# Fitting a nanobody to an acidic helix and its oily neighbours

How can a protein grip a surface where charge and grease sit side by side? On this acylphosphatase from Roseobacteraceae, a helix mixed acidic and hydrophobic side chains next to a strand. Covering the oily parts can pay, but stripping water from a carboxylate costs energy unless something replaces it.

Our binder was a 119-residue nanobody. Every structure and binding effect here was computed, and none was measured.

The target sequence: MKARVTGRVQGVAFRAWTRSRADRLGLSGWVCNEDNGSVSALFDGQKGAVLAMIDELWEGPGAASVLDVQTEMVPHDDALSGFYIRY

The starting nanobody: QVQLVESGGGLVQAGGSLRLSCAASGITVSDYAMGWYRQAPGKERELVAGILSYSGRTYYADSVKGRFTISRDNAKNTVYLQMNSLKPEDTAVYYCAAKSVLDGGKTYWGQGTQVTVSS

Co-folded model of the target and the binder:
Amino acid sequence: MKARVTGRVQGVAFRAWTRSRADRLGLSGWVCNEDNGSVSALFDGQKGAVLAMIDELWEGPGAASVLDVQTEMVPHDDALSGFYIRY
Amino acid sequence: QVQLVESGGGLVQAGGSLRLSCAASGITVSDYAMGWYRQAPGKERELVAGILSYSGRTYYADSVKGRFTISRDNAKNTVYLQMNSLKPEDTAVYYCAAKSVLDGGKTYWGQGTQVTVSS
Repeated sequence: MKARVTGRVQGVAFRAWTRSRADRLGLSGWVCNEDNGSVSALFDGQKGAVLAMIDELWEGPGAASVLDVQTEMVPHDDALSGFYIRY
Repeated sequence: QVQLVESGGGLVQAGGSLRLSCAASGITVSDYAMGWYRQAPGKERELVAGILSYSGRTYYADSVKGRFTISRDNAKNTVYLQMNSLKPEDTAVYYCAAKSVLDGGKTYWGQGTQVTVSS
């Protein structure tokens, strides 16, 4: 599943926080800052773990203020391994 | 049709307490990530508190941590924000929000309730 997170979400350790939570949930994928100030991510793994991760994005780290999380279903990719911060 | 109706706002002196209510219809609050946001004039809308749908875990903006408490009453389909030790900086319009994890991330907003904290 792809997600786009808007609000005060860059410069607040959002990507590191996302990686830590995704690792704990056993998810593969990536998280990336976008030029427009949003954060984008891809989460691949067990359906329940993906839904729990989307739920967690609404919290964010303590310095973040998340206004919106938009999601899109994408095909599973068996080639994805681990969770990375993408620059 | 989804409706979120905030109540409990008003004028209160600094150091006082106030409890906001968000009565929901058209959704079940336990199925949504529920949150309180606030917006002061000339400022961006900011997160105050939230409660996650799946875990039920609560979270708070650093500026309100230890003073505000979010809670959920599923039987009344209502979310509360208990605000203690209020400061003039807490003056804002407070909005209830319902955030779906299942329908493309749509956010439903209430109309807002004014909270004014006088010194």

Numbering runs sequentially along each chain, without an antibody scheme. At the outset, the binder's CDR2 lay along the target's helix, CDR3 reached its L51, I54 and W58, and the framework met its S65 to L67. Each variant was built on, and compared with, the best design so far, the working design.

## 1. Y54->W

The binder's Y54, in CDR2, rested on the target's L51 and D55, and its backbone hydrogen-bonded to D55. When we made Y54->W, predicted binding went down. The variant had no reliable bound arrangement, perhaps because the larger indole fitted poorly against the helix. Tyrosine stayed.

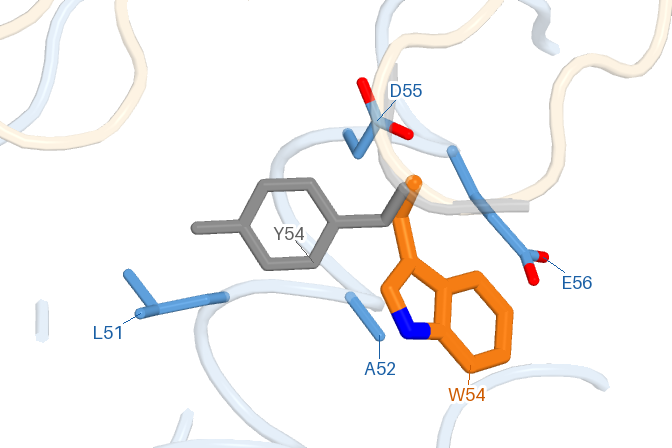
Y54->W beside the target's L51, A52, D55 and E56, with the old side chain gray, the new one orange and target residues blue. Here and below, any dashes link polar atoms that lie close in one sampled model; only those that persist from model to model count as bonds in the text.

## 2. S53->R + L102->E

In CDR2, S53 hydrogen-bonded to the target's D55 through both side chain and backbone, while L102 in CDR3 touched the target's L51. With S53->R + L102->E, the modelled complex seemed more tightly bound, and this became the working design.

R53 kept only the backbone bond, and the backbone of E102 bonded to the target's T71. The binder's D103 gained contact with the target's M73, including a bond to its backbone, while T107 lost its bond to the target's D68. CDR3 may have settled better against the strand, but neither substitution could be credited alone.

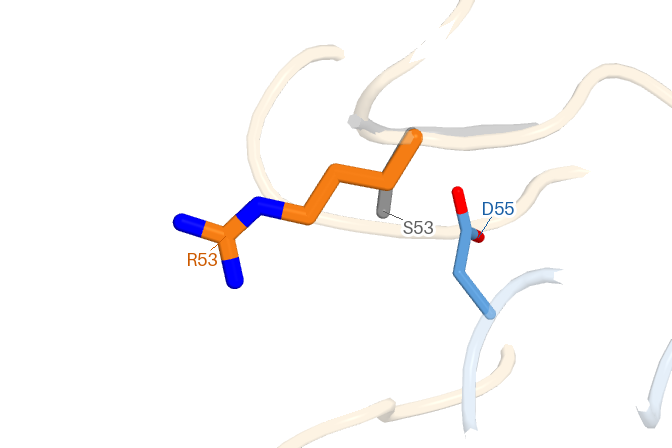
S53->R beside the target's D55.

## 3. Y59->Q + T107->R

Y59 in CDR2 lay against the target's W58 and E59 and bonded to the backbone of W58. T107 in CDR3 only grazed the target's W58 and D68. Our prediction for Y59->Q + T107->R was strongly affinity-reducing. No dependable complex emerged, and we kept neither change. Losing the ring or adding a long cation could each have been responsible.

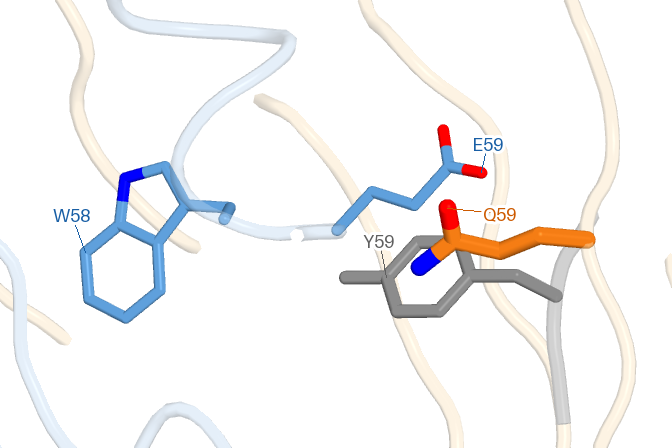
Y59->Q with the target's W58 and E59.

## 4. A33->F

A33 in CDR1 just brushed the target's D55 and W58. Variant A33->F, set against the target, showed a large loss in predicted affinity. Its placement was uncertain, and a plausible reading was that the gap had room for a methyl group but not a phenyl ring. Alanine remained.

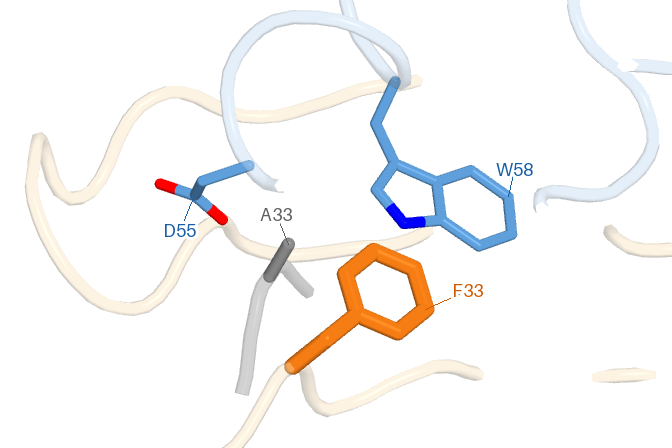
A33->F near the target's D55 and W58.

## 5. Y54->K

Here we examined Y54->K, replacing the CDR2 ring that covered the target's L51 and D55. Predicted binding was greatly diminished, with no convincing docked structure, so tyrosine stayed. A lysine near an aspartate might sound attractive, but a flexible, charged chain was probably a poor cover for the leucine.

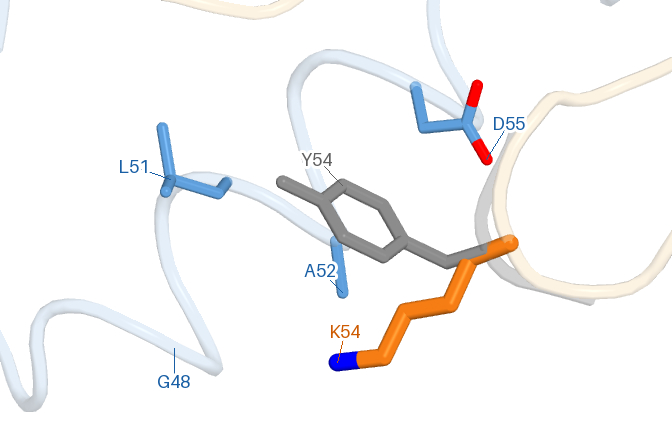
Y54->K among the target's G48, L51, A52 and D55.

## 6. Y59->Q

This variant changed only Y59, the binder's ring against the target's W58 and E59. With Y59->Q installed, the nanobody was predicted to be a far inferior binder, and we set it aside.

Again there was no trustworthy complex, so this substitution was enough to account for variant 3, leaving T107->R unjudged. Glutamine could still offer hydrogen bonds, which suggested that the broad aromatic surface was what mattered.

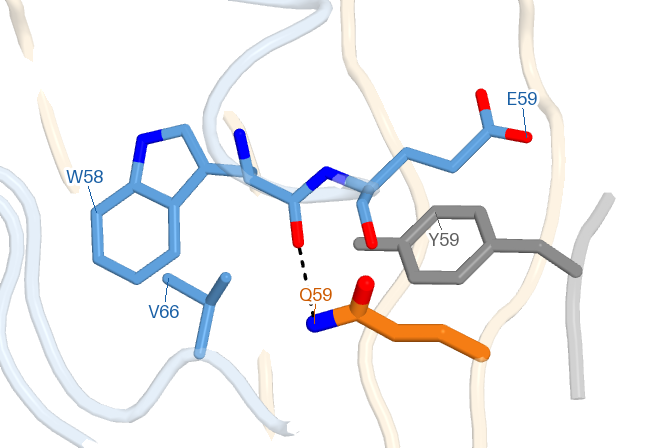
Y59->Q with the target's W58, E59 and V66.

## 7. D103->I

D103 in CDR3 touched the target's M1 and M73 and bonded to the backbone of M73. When we made D103->I, predicted binding went up, and isoleucine joined the working design.

I103 gave up that bond but nestled among the target's M1, V50, L51, E72 and M73. Next door, the binder's G104 formed a backbone-to-backbone bond with the target's T71. A branched hydrocarbon presumably suited this largely oily hollow better than a carboxylate did.

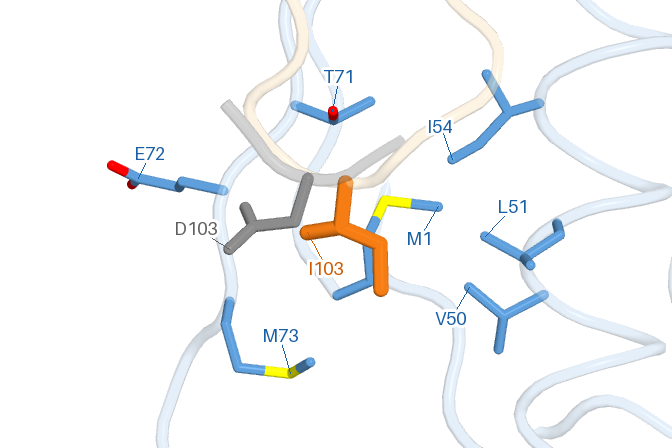
D103->I amid the target's M1, V50, L51, I54, T71, E72 and M73.

## 8. Y54->F

Y54->F removed just the hydroxyl from the binder's ring over the target's L51 and D55. The modelled complex seemed about as tightly bound, so the working design stood.

F54 preserved those contacts and the backbone bond, and also reached the target's A52. Taken with tryptophan and lysine, this suggested a site that favoured a single six-membered ring, with or without a hydroxyl.

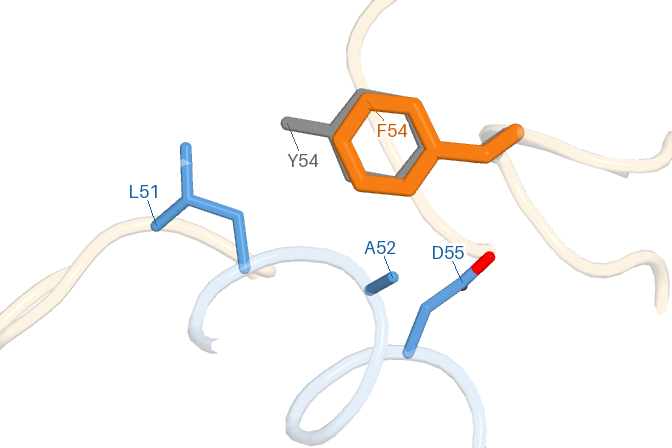
Y54->F against the target's L51, A52 and D55.

## 9. L52->K + Y54->F

L52 in CDR2 leaned on the target's D55, and Y54 still covered its L51 and D55. The prediction for L52->K + Y54->F was affinity-enhancing, and we carried both forward.

K52 formed salt bridges with the target's E56 and E59 and bonded to the backbone of D55, while F54 sat as in variant 8. The binder's R57 lost its bridge to E56, its Y59 lost the bond to the target's W58, and its T107 came against that tryptophan. Since Y54->F alone had been neutral, the gain probably came from putting a positive charge among the helix's acids.

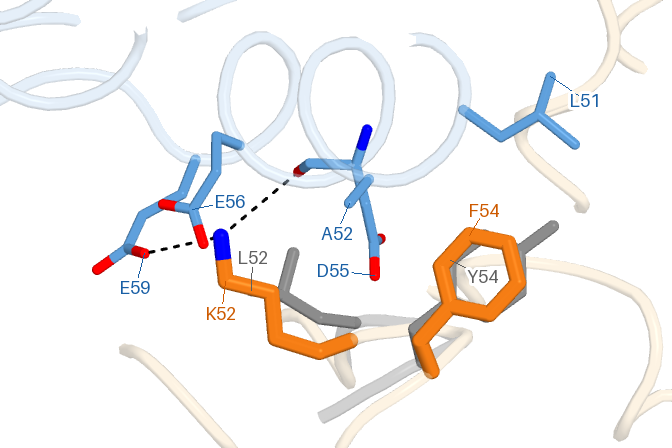
L52->K + Y54->F along the target's L51, A52, D55, E56 and E59.

## 10. G105->Y + T107->Y

In CDR3, G105 lay at the fringe of the target's T71, and T107 rested on its W58. Variant G105->Y + T107->Y showed a large loss in computed affinity and was dropped.

Both rings met the target's D68, and Y105 also reached its Q70. But the binder's K52 lost its bond to the target's D55, E102 its bond to T71, and I103 its contact with V50. The added bulk may have levered the loops out of place, though we could not say which ring was to blame.

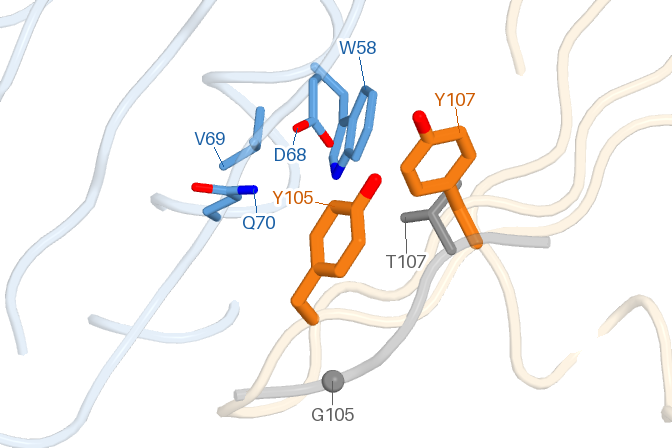
G105->Y + T107->Y near the target's W58, D68, V69 and Q70.

## 11. R53->K + V101->T

Here we examined R53->K + V101->T. The backbone of R53 bonded to the target's D55, and V101 in CDR3 touched its I54 and D55. Predicted binding was essentially unaffected, and neither was adopted.

K53 kept the backbone bond, as serine and arginine had. T101 lost contact with I54, while the binder's Y59 and I103 gained contact with the target's W58 and T71, respectively. These small shifts may have cancelled out.

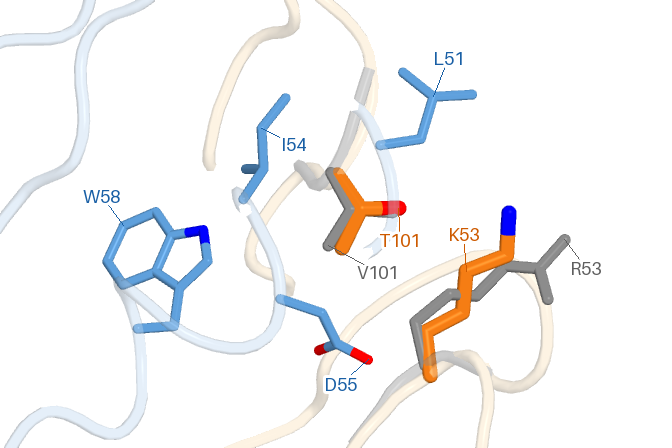
R53->K + V101->T with the target's L51, I54, D55 and W58.

## 12. K99->R

K99 in CDR3 lay against the target's W58. With K99->R installed, the nanobody was predicted to be a superior binder and became the working design.

R99 touched the same tryptophan, so the contacts alone did not explain the gain. One possibility was that the flat guanidinium group made a better cation-pi interaction with the indole.

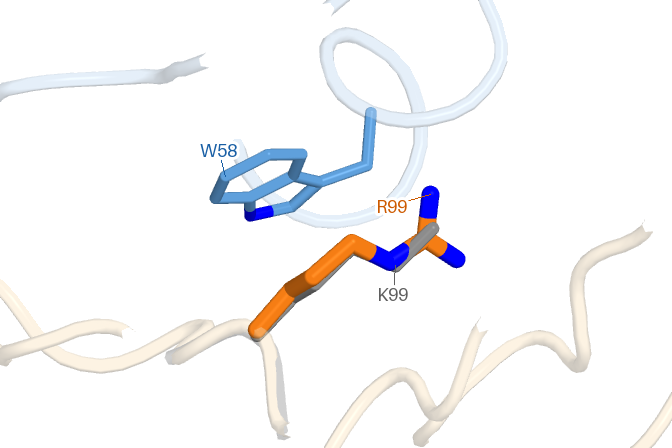
K99->R against the target's W58.

## 13. R99->M

R99->M put a long, uncharged side chain where the binder's arginine met the target's W58. When we made it, predicted binding went down sharply, so arginine stayed.

M99 still touched W58, although the binder's K52 lost its bond to the backbone of the target's D55. Contact alone seemed insufficient: lysine and arginine both brought a positive charge to this ring on an acidic helix, and methionine could not.

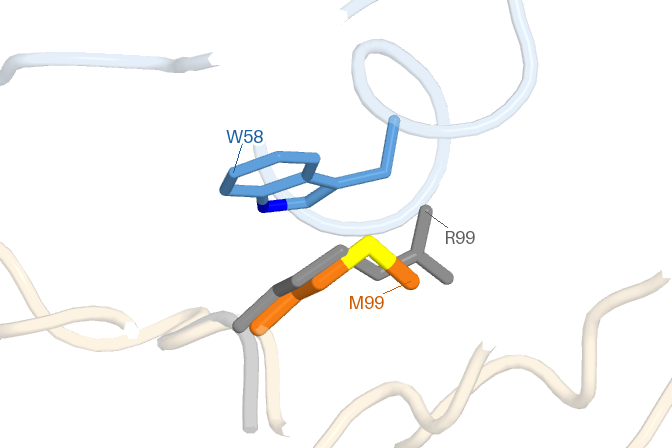
R99->M beside the target's W58.

## 14. I103->D

The binder's I103 now sat among the target's M1, V50, L51, T71, E72 and M73. With the reversion I103->D, the modelled complex seemed more loosely bound, and we kept isoleucine.

Aspartate regained its bond to the backbone of M73 but touched only the methionines, and the binder's G104 lost its backbone pairing with the target's T71. This mirrored variant 7 and supported the case for filling the hollow.

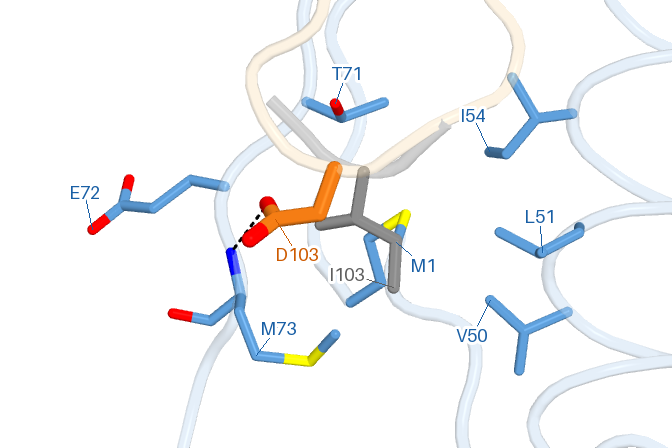
I103->D amid the target's M1, V50, L51, I54, T71, E72 and M73.

## 15. R99->I + I103->E

The binder's R99 lay on the target's W58, and I103 occupied the hollow by its M1 and M73. Our prediction for R99->I + I103->E was strongly affinity-reducing, and both were discarded. No reliable complex formed. Removing the cation and putting an acid in the hollow each echoed an earlier loss, but their shares could not be separated.

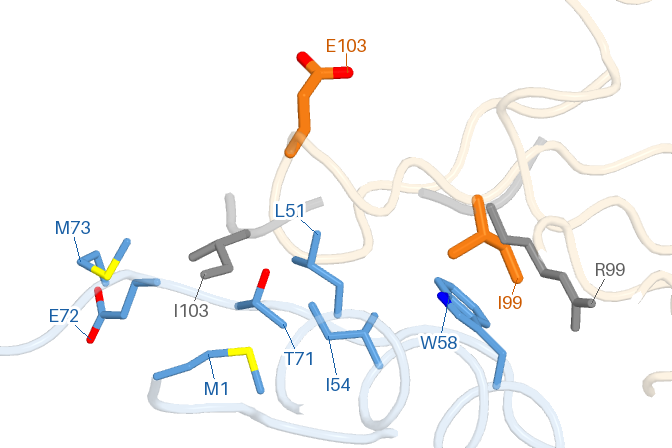
R99->I + I103->E, laid onto the earlier design's pose, with the target's M1, L51, I54, W58, T71, E72 and M73.

## 16. S100->T

S100 in CDR3 hydrogen-bonded through its backbone to the target's W58. Variant S100->T showed no real change in predicted affinity, and serine remained. T100 made the same bond, which needed no help from the side chain, so the extra methyl probably had little to do.

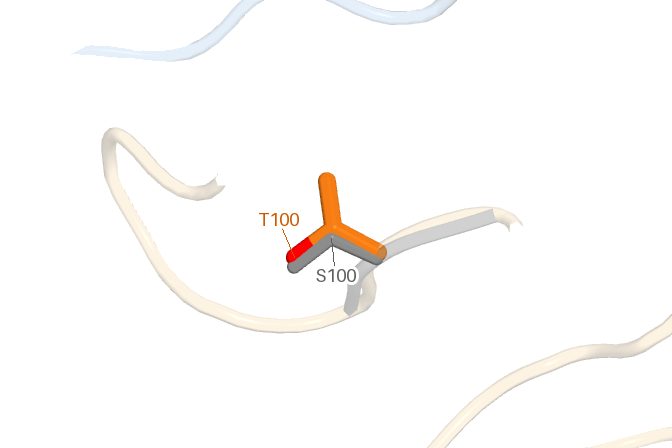
S100->T, with no target residue close enough to be drawn.

## 17. K52->Q + R99->L

Here we examined K52->Q + R99->L. The binder's K52 bridged the target's E56 and E59, and R99 rested on its W58. Predicted binding was greatly diminished, with no credible bound structure, and both original residues stayed. Taking two positive charges away from an acidic helix was the likely cause, though neither substitution was tested alone.

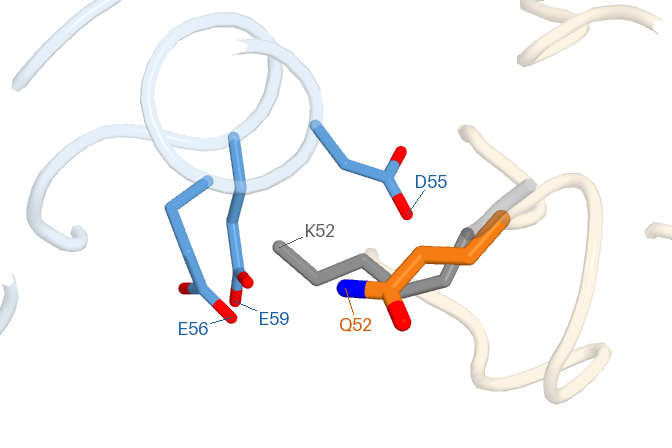
K52->Q, laid onto the earlier design's pose, near the target's D55, E56 and E59.

## 18. K52->L + R53->S

This pair restored two starting residues in CDR2, where K52 engaged the target's D55, E56 and E59 and the backbone of R53 bonded to D55. With K52->L + R53->S installed, the nanobody was predicted to be an inferior binder, and we left the working design unchanged.

L52 touched only D55, while S53 kept the backbone bond. The binder's R57 and Y59 recovered their old links to the target's E56 and W58, but V101 slipped off its I54. Losing the lysine's salt bridges plausibly mattered, although position 53 may have contributed.

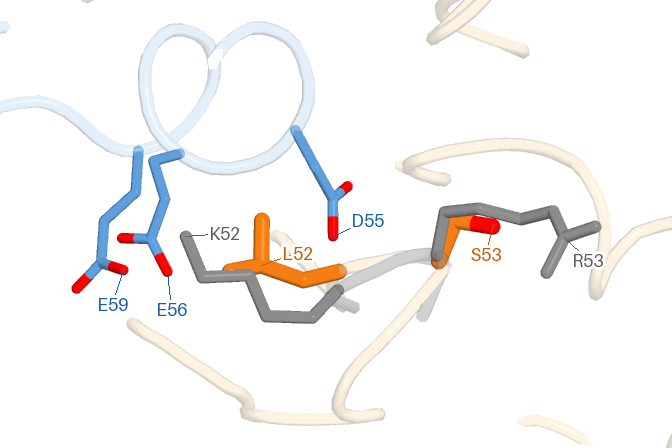
K52->L + R53->S by the target's D55, E56 and E59.

## What the predictions favoured

The best design was variant 12, carrying L52->K + S53->R + Y54->F + K99->R + L102->E + D103->I. It was predicted to bind far better than the starting nanobody, with a confidently modelled interface.

Its sequence: QVQLVESGGGLVQAGGSLRLSCAASGITVSDYAMGWYRQAPGKERELVAGIKRFSGRTYYADSVKGRFTISRDNAKNTVYLQMNSLKPEDTAVYYCAARSVEIGGKTYWGQGTQVTVSS

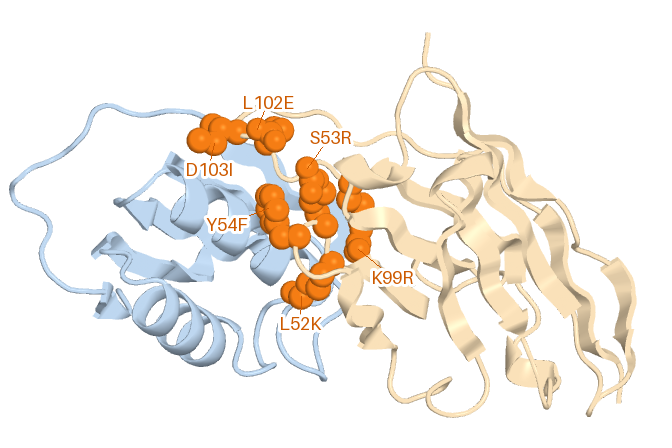
The whole final complex, with the target pale blue, the binder pale orange and side chains that differ from the start as orange spheres.

So what did this target want? The predictions favoured lysine at binder position 52, facing the target's E56 and E59, and a cation at 99, preferably arginine, against its W58. They favoured hydrophobic isoleucine at 103, in the hollow by the target's M1, V50, L51 and M73. Phenylalanine or tyrosine served at 54, over the target's L51, and tyrosine was preferred to glutamine at 59.

The binder's backbone supplied further hydrogen bonds, from 53 and 54 to the target's D55, from 100 to W58, and from 102 and 104 to T71. Conservative swaps at 53, 100 and 101 were tolerated. The framework's Y37, R45 and L47 held the target's S65 to L67 but were never varied.

The predictions argued against a bulky ring at binder position 33, tryptophan or lysine at 54, paired tyrosines at 105 and 107, an uncharged side chain at 99, and an acid at 103.